Designing a nanobody against a streptococcal DUF1934 protein

A proline in a target loop, surrounded by the binder's aromatic side chains, is the landmark of this site on a DUF1934 domain-containing protein from Streptococcus. The binder is a 112-residue nanobody. All structures and binding outcomes here are predictions from computer models, not measurements.

Target sequence: MDIHLRNEIDLDGQIEVVDQQFQVEVKEKDGNLYLIYSNDEAEKVVIKCDEEELVMTRFSTPKSIMRFISGKEAIVTIPTPLGIQHFVTDTKRYQLNRSDQSVQLQYELKGLENQQLFASYDLEISWK

Starting nanobody: EVQLVESGGGLVQAGGSLRLSCVASGIRSGIKFAAWYRQPPGNERDWVATIQDGDTYYADSVKGRFTVSRDNAKNTLYLQMNSLEPEDTATYYCWDFLLQIWGQGTLVTVSS

Numbering is sequential along each chain rather than by an antibody scheme. At the start, binder Phe33, Trp47, Trp95 and Phe97 gather around that proline, target Pro81, while CDR1 and CDR3 meet the target strands around Leu11 and Glu16. Each candidate is made from, and compared with, the best design so far, called the reference.

1. Does R28K/A34F confer improved recognition of the target? Yes, predicted recognition improves, and both substitutions enter the reference. In CDR1, Lys28 keeps the arginine's hydrogen bonds with target Ile15 and Glu16 and adds packing against Gln14 and Glu16, although binder Ile27 loses its packing on Glu16. Position 34 has no steady target contact as either residue. The lysine may fit the strand better, but the pair's effects cannot be separated.

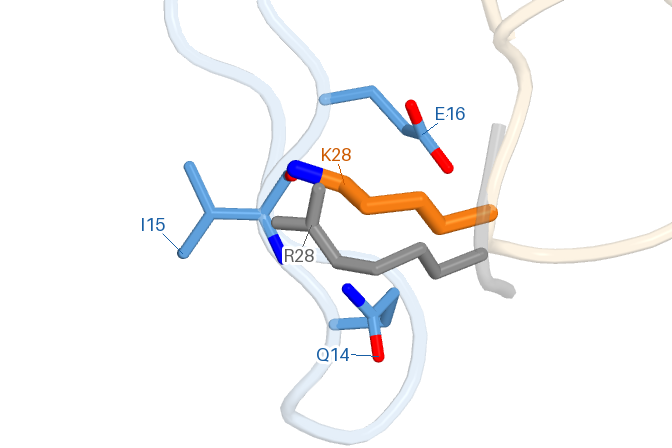
R28K beside target Gln14, Ile15 and Glu16, with the old side chain gray, the new one orange and target residues blue. Here and below, any dashes link polar atoms that lie close in one sampled model; the description keeps to bonds found in a majority of the models.

2. Y57E/F97E: keep or toss, binding-wise? Keep; modelled binding improves, and this becomes the reference. In CDR2, Tyr57 lay against target Leu82, whereas Glu57 meets Thr80 and Pro81. In CDR3, Phe97 touched target Ile78, Thr80 and Phe87, and Glu97 retains only Ile78. The nanobody shifts: its Phe33 moves from target Pro81 to Ile78, and its Arg45 forms a salt bridge with target Asp40. Glutamate is an unlikely partner for a hydrophobic patch, so the benefit may come from the new seating.

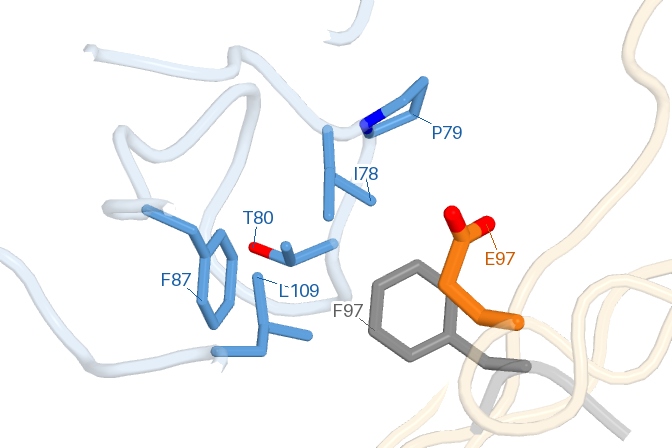
F97E near target Ile78, Thr80 and Phe87.

3. Say we engineer D53Y into the binder. Gain, loss, or no real change in predicted binding? Loss, so the reference stands. Asp53 in CDR2 has no steady contact, while the tyrosine reaches target Phe118. Other contacts appear too, but binder Phe33 leaves target Ile78 and the salt bridge from binder Arg45 to target Asp40 breaks, which may outweigh the additions.

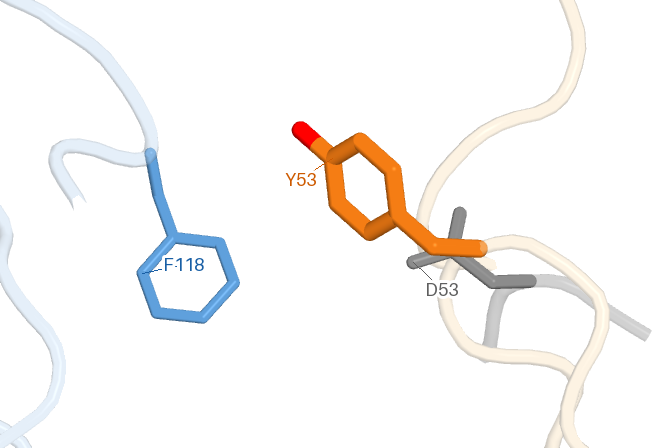
D53Y with target Phe118.

4. Should G26A be considered a downgrade from the reference? No, it is computed to be a lateral move and is not adopted. Glycine and alanine at this CDR1 position both only graze target Glu16, so the added methyl group seems to have little to act on. Binder Ser29 loses a hydrogen bond to Glu16 without evident cost.

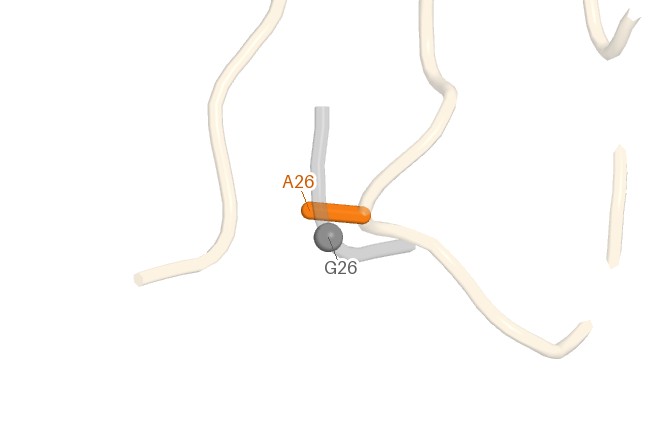
G26A, with no target residue near enough to be drawn.

5. Would G26R/L99I be a stronger or a weaker candidate for binding the target? Much weaker, the prediction says, and it is dropped. Arg26 hardly reaches target Glu16. In CDR3, Leu99 rests on target Ile9, Glu16 and Val18, while isoleucine exchanges Val18 for Leu11. The binder shifts, losing its Phe33 contact with target Ile78 and its salt bridge to Asp40. Branching close to the backbone may suit position 99 poorly, though the arginine could also be responsible.

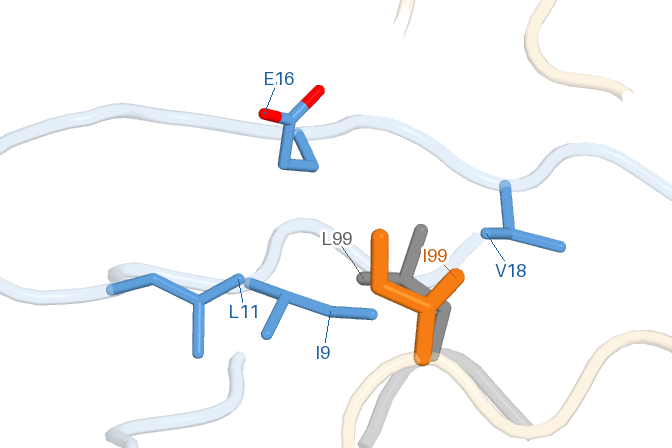
L99I among target Ile9, Leu11, Glu16 and Val18.

6. Does G26K/I27N improve recognition of the target? No, predicted recognition worsens, leaving the reference unchanged. Both CDR1 positions only brush target Glu16 before and after, so the lysine finds no salt bridge. Binder Val2 loses its packing on target Val18, and binder Lys28 its packing on Glu16, suggesting an indirect disturbance of the loop.

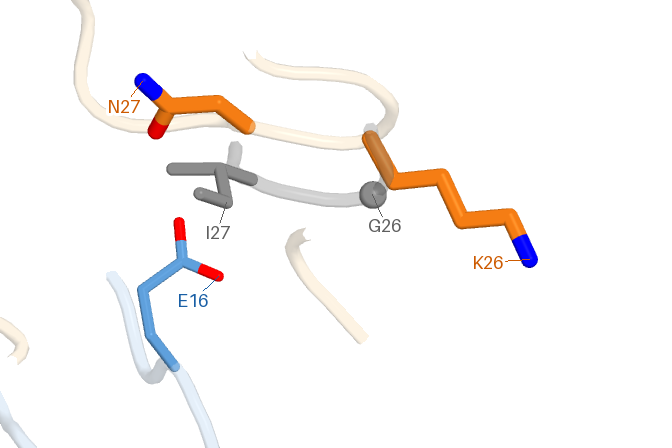
G26K/I27N beside target Glu16.

7. D55Y/E97D: keep or toss? Toss; expected binding is far worse. In the reference, Asp55 of CDR2 touches target Pro81, and binder Glu97 touches target Ile78. The candidate has no reliable modelled placement, so its contacts cannot be read. Tyrosine might crowd the proline, or the shorter aspartate might bring its charge into an awkward spot.

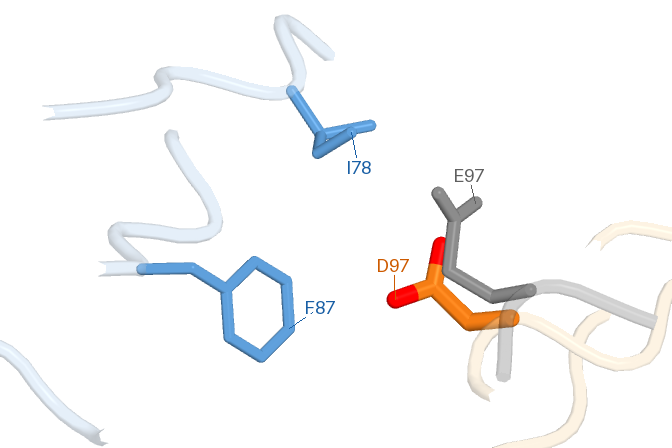
E97D near target Ile78 and Phe87.

8. Say we introduce I101V. Gain, loss, or no real change? No real change in predicted binding, and Ile101 stays. Either CDR3 side chain leans on target Val18, although binder Val2 loses its own contact there. A slightly smaller hydrophobic group appears sufficient.

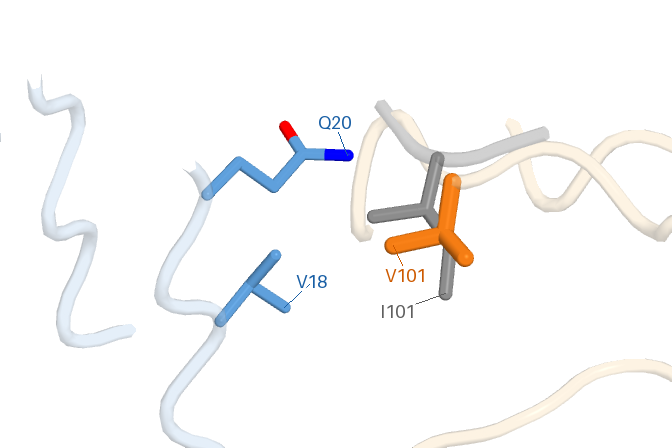
I101V beside target Val18 and Gln20.

9. Is K28W a downgrade from the reference? Yes, a large predicted downgrade, and it is discarded. Binder Lys28 lies along target Gln14 and Glu16 and hydrogen-bonds with Ile15 and Glu16. With tryptophan, the model finds no convincing binding arrangement. Arginine and lysine both fit here, so this strand probably prefers a flexible, positively charged chain to a broad, rigid ring.

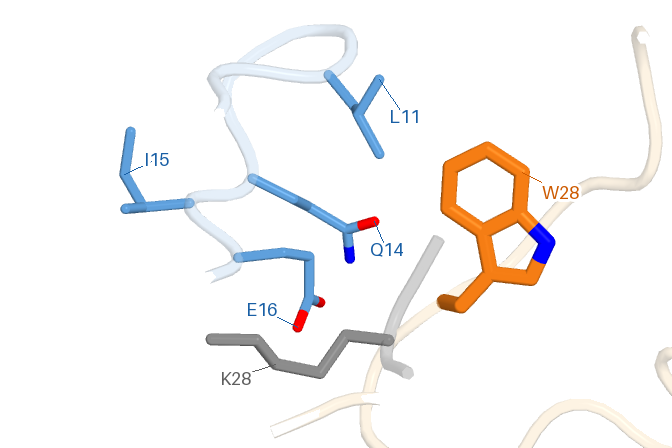
K28W near target Gln14, Ile15 and Glu16.

10. Would F33Y/L99F bind more strongly or more weakly? Far more weakly, by prediction, so neither substitution is kept. In the reference, Phe33 of CDR1 covers target Ile78, Thr80 and Phe87, and binder Leu99 covers target Ile9, Glu16 and Val18. The candidate cannot be placed with confidence. A buried hydroxyl at 33 or excess bulk at 99 could each be the cause.

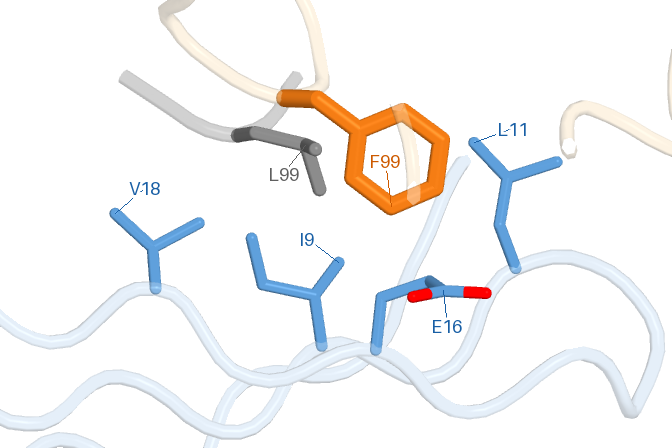
L99F among target Ile9, Leu11, Glu16 and Val18.

11. Does L98F confer improved recognition? Yes, modelled recognition improves, making this the new reference. Leu98 in CDR3 packed only against target Leu11. Phenylalanine keeps that contact and the backbone hydrogen bond to target Tyr121, and also reaches Leu109 and Phe118. The ring apparently fills a hydrophobic pocket that leucine left partly empty.

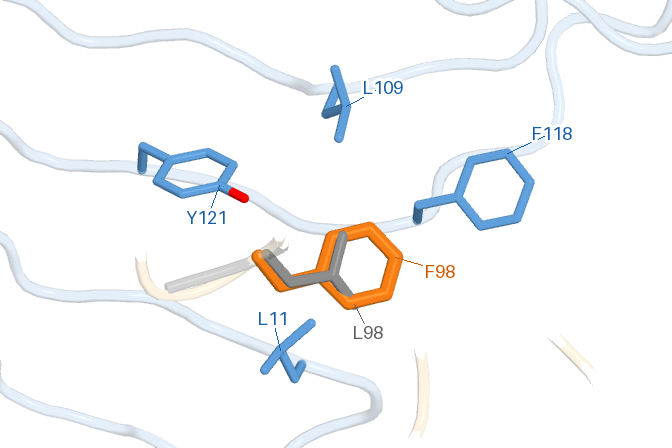
L98F with target Leu11, Leu109, Phe118 and Tyr121.

12. F98V: keep or toss, binding-wise? Toss; predicted binding falls sharply. Binder Phe98 spans target Leu11, Leu109 and Phe118, whereas the valine version yields no dependable complex. The order of phenylalanine, then leucine, then valine suggests that the pocket needs size and reach as well as hydrophobicity.

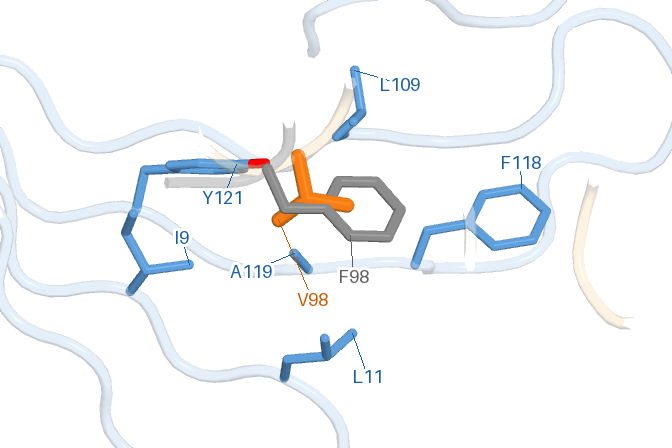
F98V amid target Leu11, Leu109, Phe118 and Tyr121.

13. Say we build D53Y/T56I into the binder. Gain, loss, or no real change? No real change is predicted, and the reference holds. In CDR2, Tyr53 reaches target Phe118 where aspartate had no steady partner, and position 56 merely skims target Pro81 as either residue. A salt bridge also appears between binder Glu97 and target Arg58. The contacts do not explain why these additions bring no benefit.

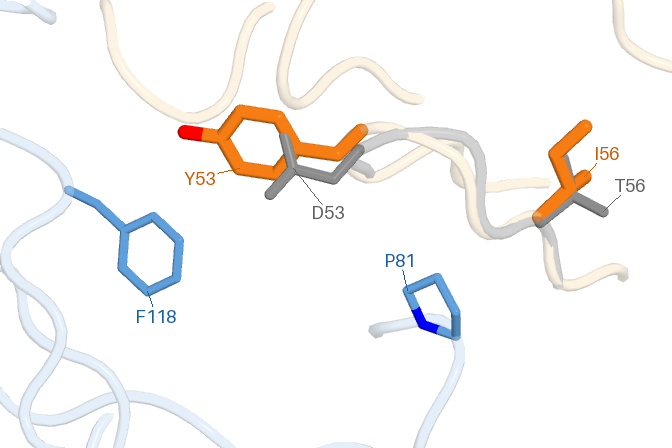
D53Y/T56I with target Pro81 and Phe118.

14. Should D53Y alone be considered a downgrade from the present reference? No, it is essentially a lateral move in the prediction, and Asp53 remains. The tyrosine again meets target Phe118, but binder Gln52 and Asp55 lose Pro81, and binder Trp47 moves from target Pro79 to Pro81. The changes may cancel. This substitution was harmful in candidate 3, when the binder carried Leu98, so its effect seems to depend on context.

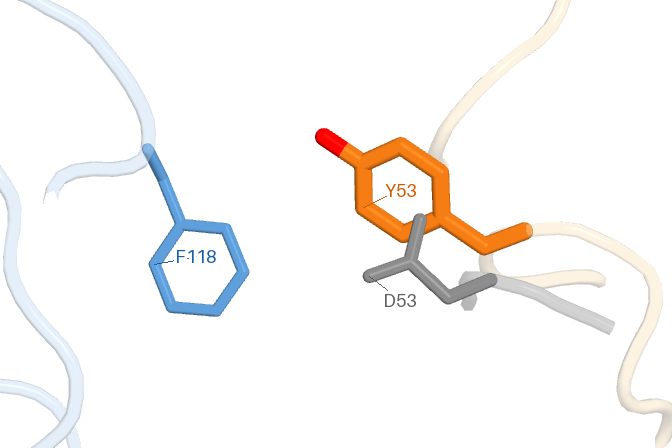
D53Y next to target Phe118.

15. Would F33W/D55S be a stronger or a weaker binder? Weaker, it seems from the model, and it is set aside. Binder Trp33 touches the same target residues as phenylalanine, Ile78 and Phe87, so its extra bulk finds no new partner. Binder Ser55 gives up the aspartate's contact with target Pro81. Either crowding or that lost contact could account for the decline.

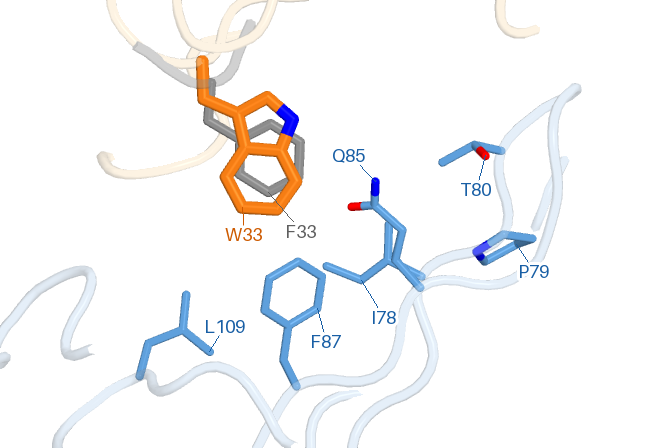
F33W near target Ile78, Thr80 and Phe87.

16. Does I27R improve recognition of the target? No, predicted recognition worsens, and Ile27 is retained. The isoleucine in CDR1 scarcely touches target Glu16, and arginine only grazes Glu16 and Leu11, forming no salt bridge. Farther away, binder Trp47 loses target Pro79, and binder Gln52 and Asp55 lose Pro81. Isoleucine may help shape its own loop, which would also fit candidate 6.

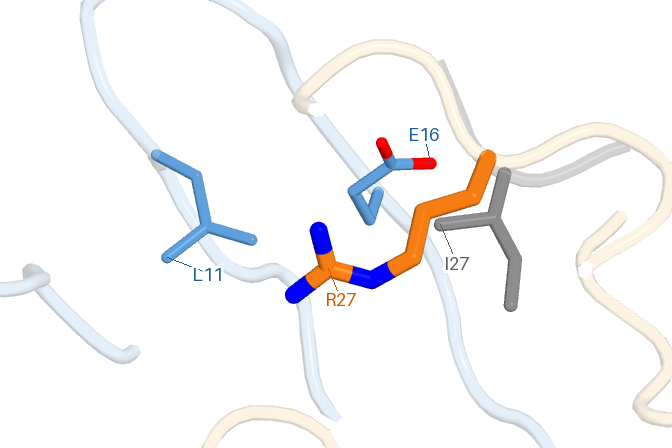
I27R beside target Leu11 and Glu16.

The best design overall is candidate 11, carrying R28K/A34F/Y57E/F97E/L98F. It is predicted to bind far better than the starting nanobody, with a confidently modelled interface.

Final nanobody: EVQLVESGGGLVQAGGSLRLSCVASGIKSGIKFFAWYRQPPGNERDWVATIQDGDTEYADSVKGRFTVSRDNAKNTLYLQMNSLEPEDTATYYCWDEFLQIWGQGTLVTVSS

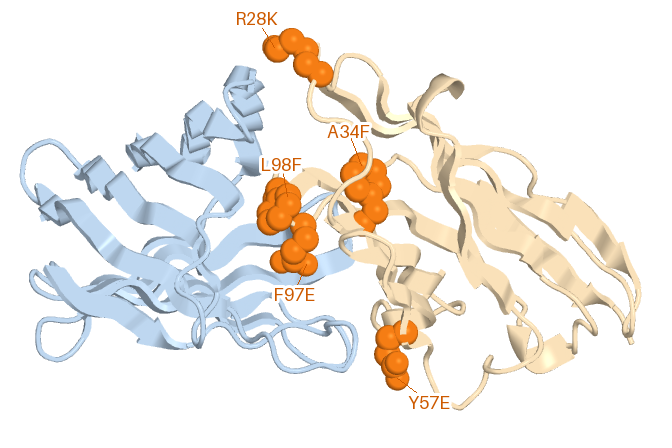
The final complex, with the target pale blue, the binder pale orange and side chains that differ from the start as orange spheres.

The predictions favor, most clearly, a large hydrophobic side chain such as phenylalanine at binder position 98, filling the pocket of target Leu11, Leu109 and Phe118. Beside it, they favor leucine at 99 and isoleucine or valine at 101 over target Val18. Along the target strand from Gln14 to Glu16, the preferred binder has a flexible basic residue at 28 and hydrogen-bonding Ser29, with its Lys32 pairing with target Asp12.

On the proline side, the favored arrangement puts binder Phe33 against target Ile78 and Phe87, and CDR2 around Pro81. Glutamates at binder 57 and 97 belong to that arrangement, though their benefit is seen only as a pair. Framework Arg45 and Trp47 add backbone hydrogen bonds to target Thr61, and Arg45 a salt bridge to target Asp40.

In the binder, the predictions argue against valine at 98, tryptophan at 28 and arginine at 27. Replacements at 33, 55 and 99, aspartate at 97 and positive charge at 26 fare poorly too, but only paired substitutions test them. Reaching target Phe118 from binder position 53 adds a contact without any predicted gain.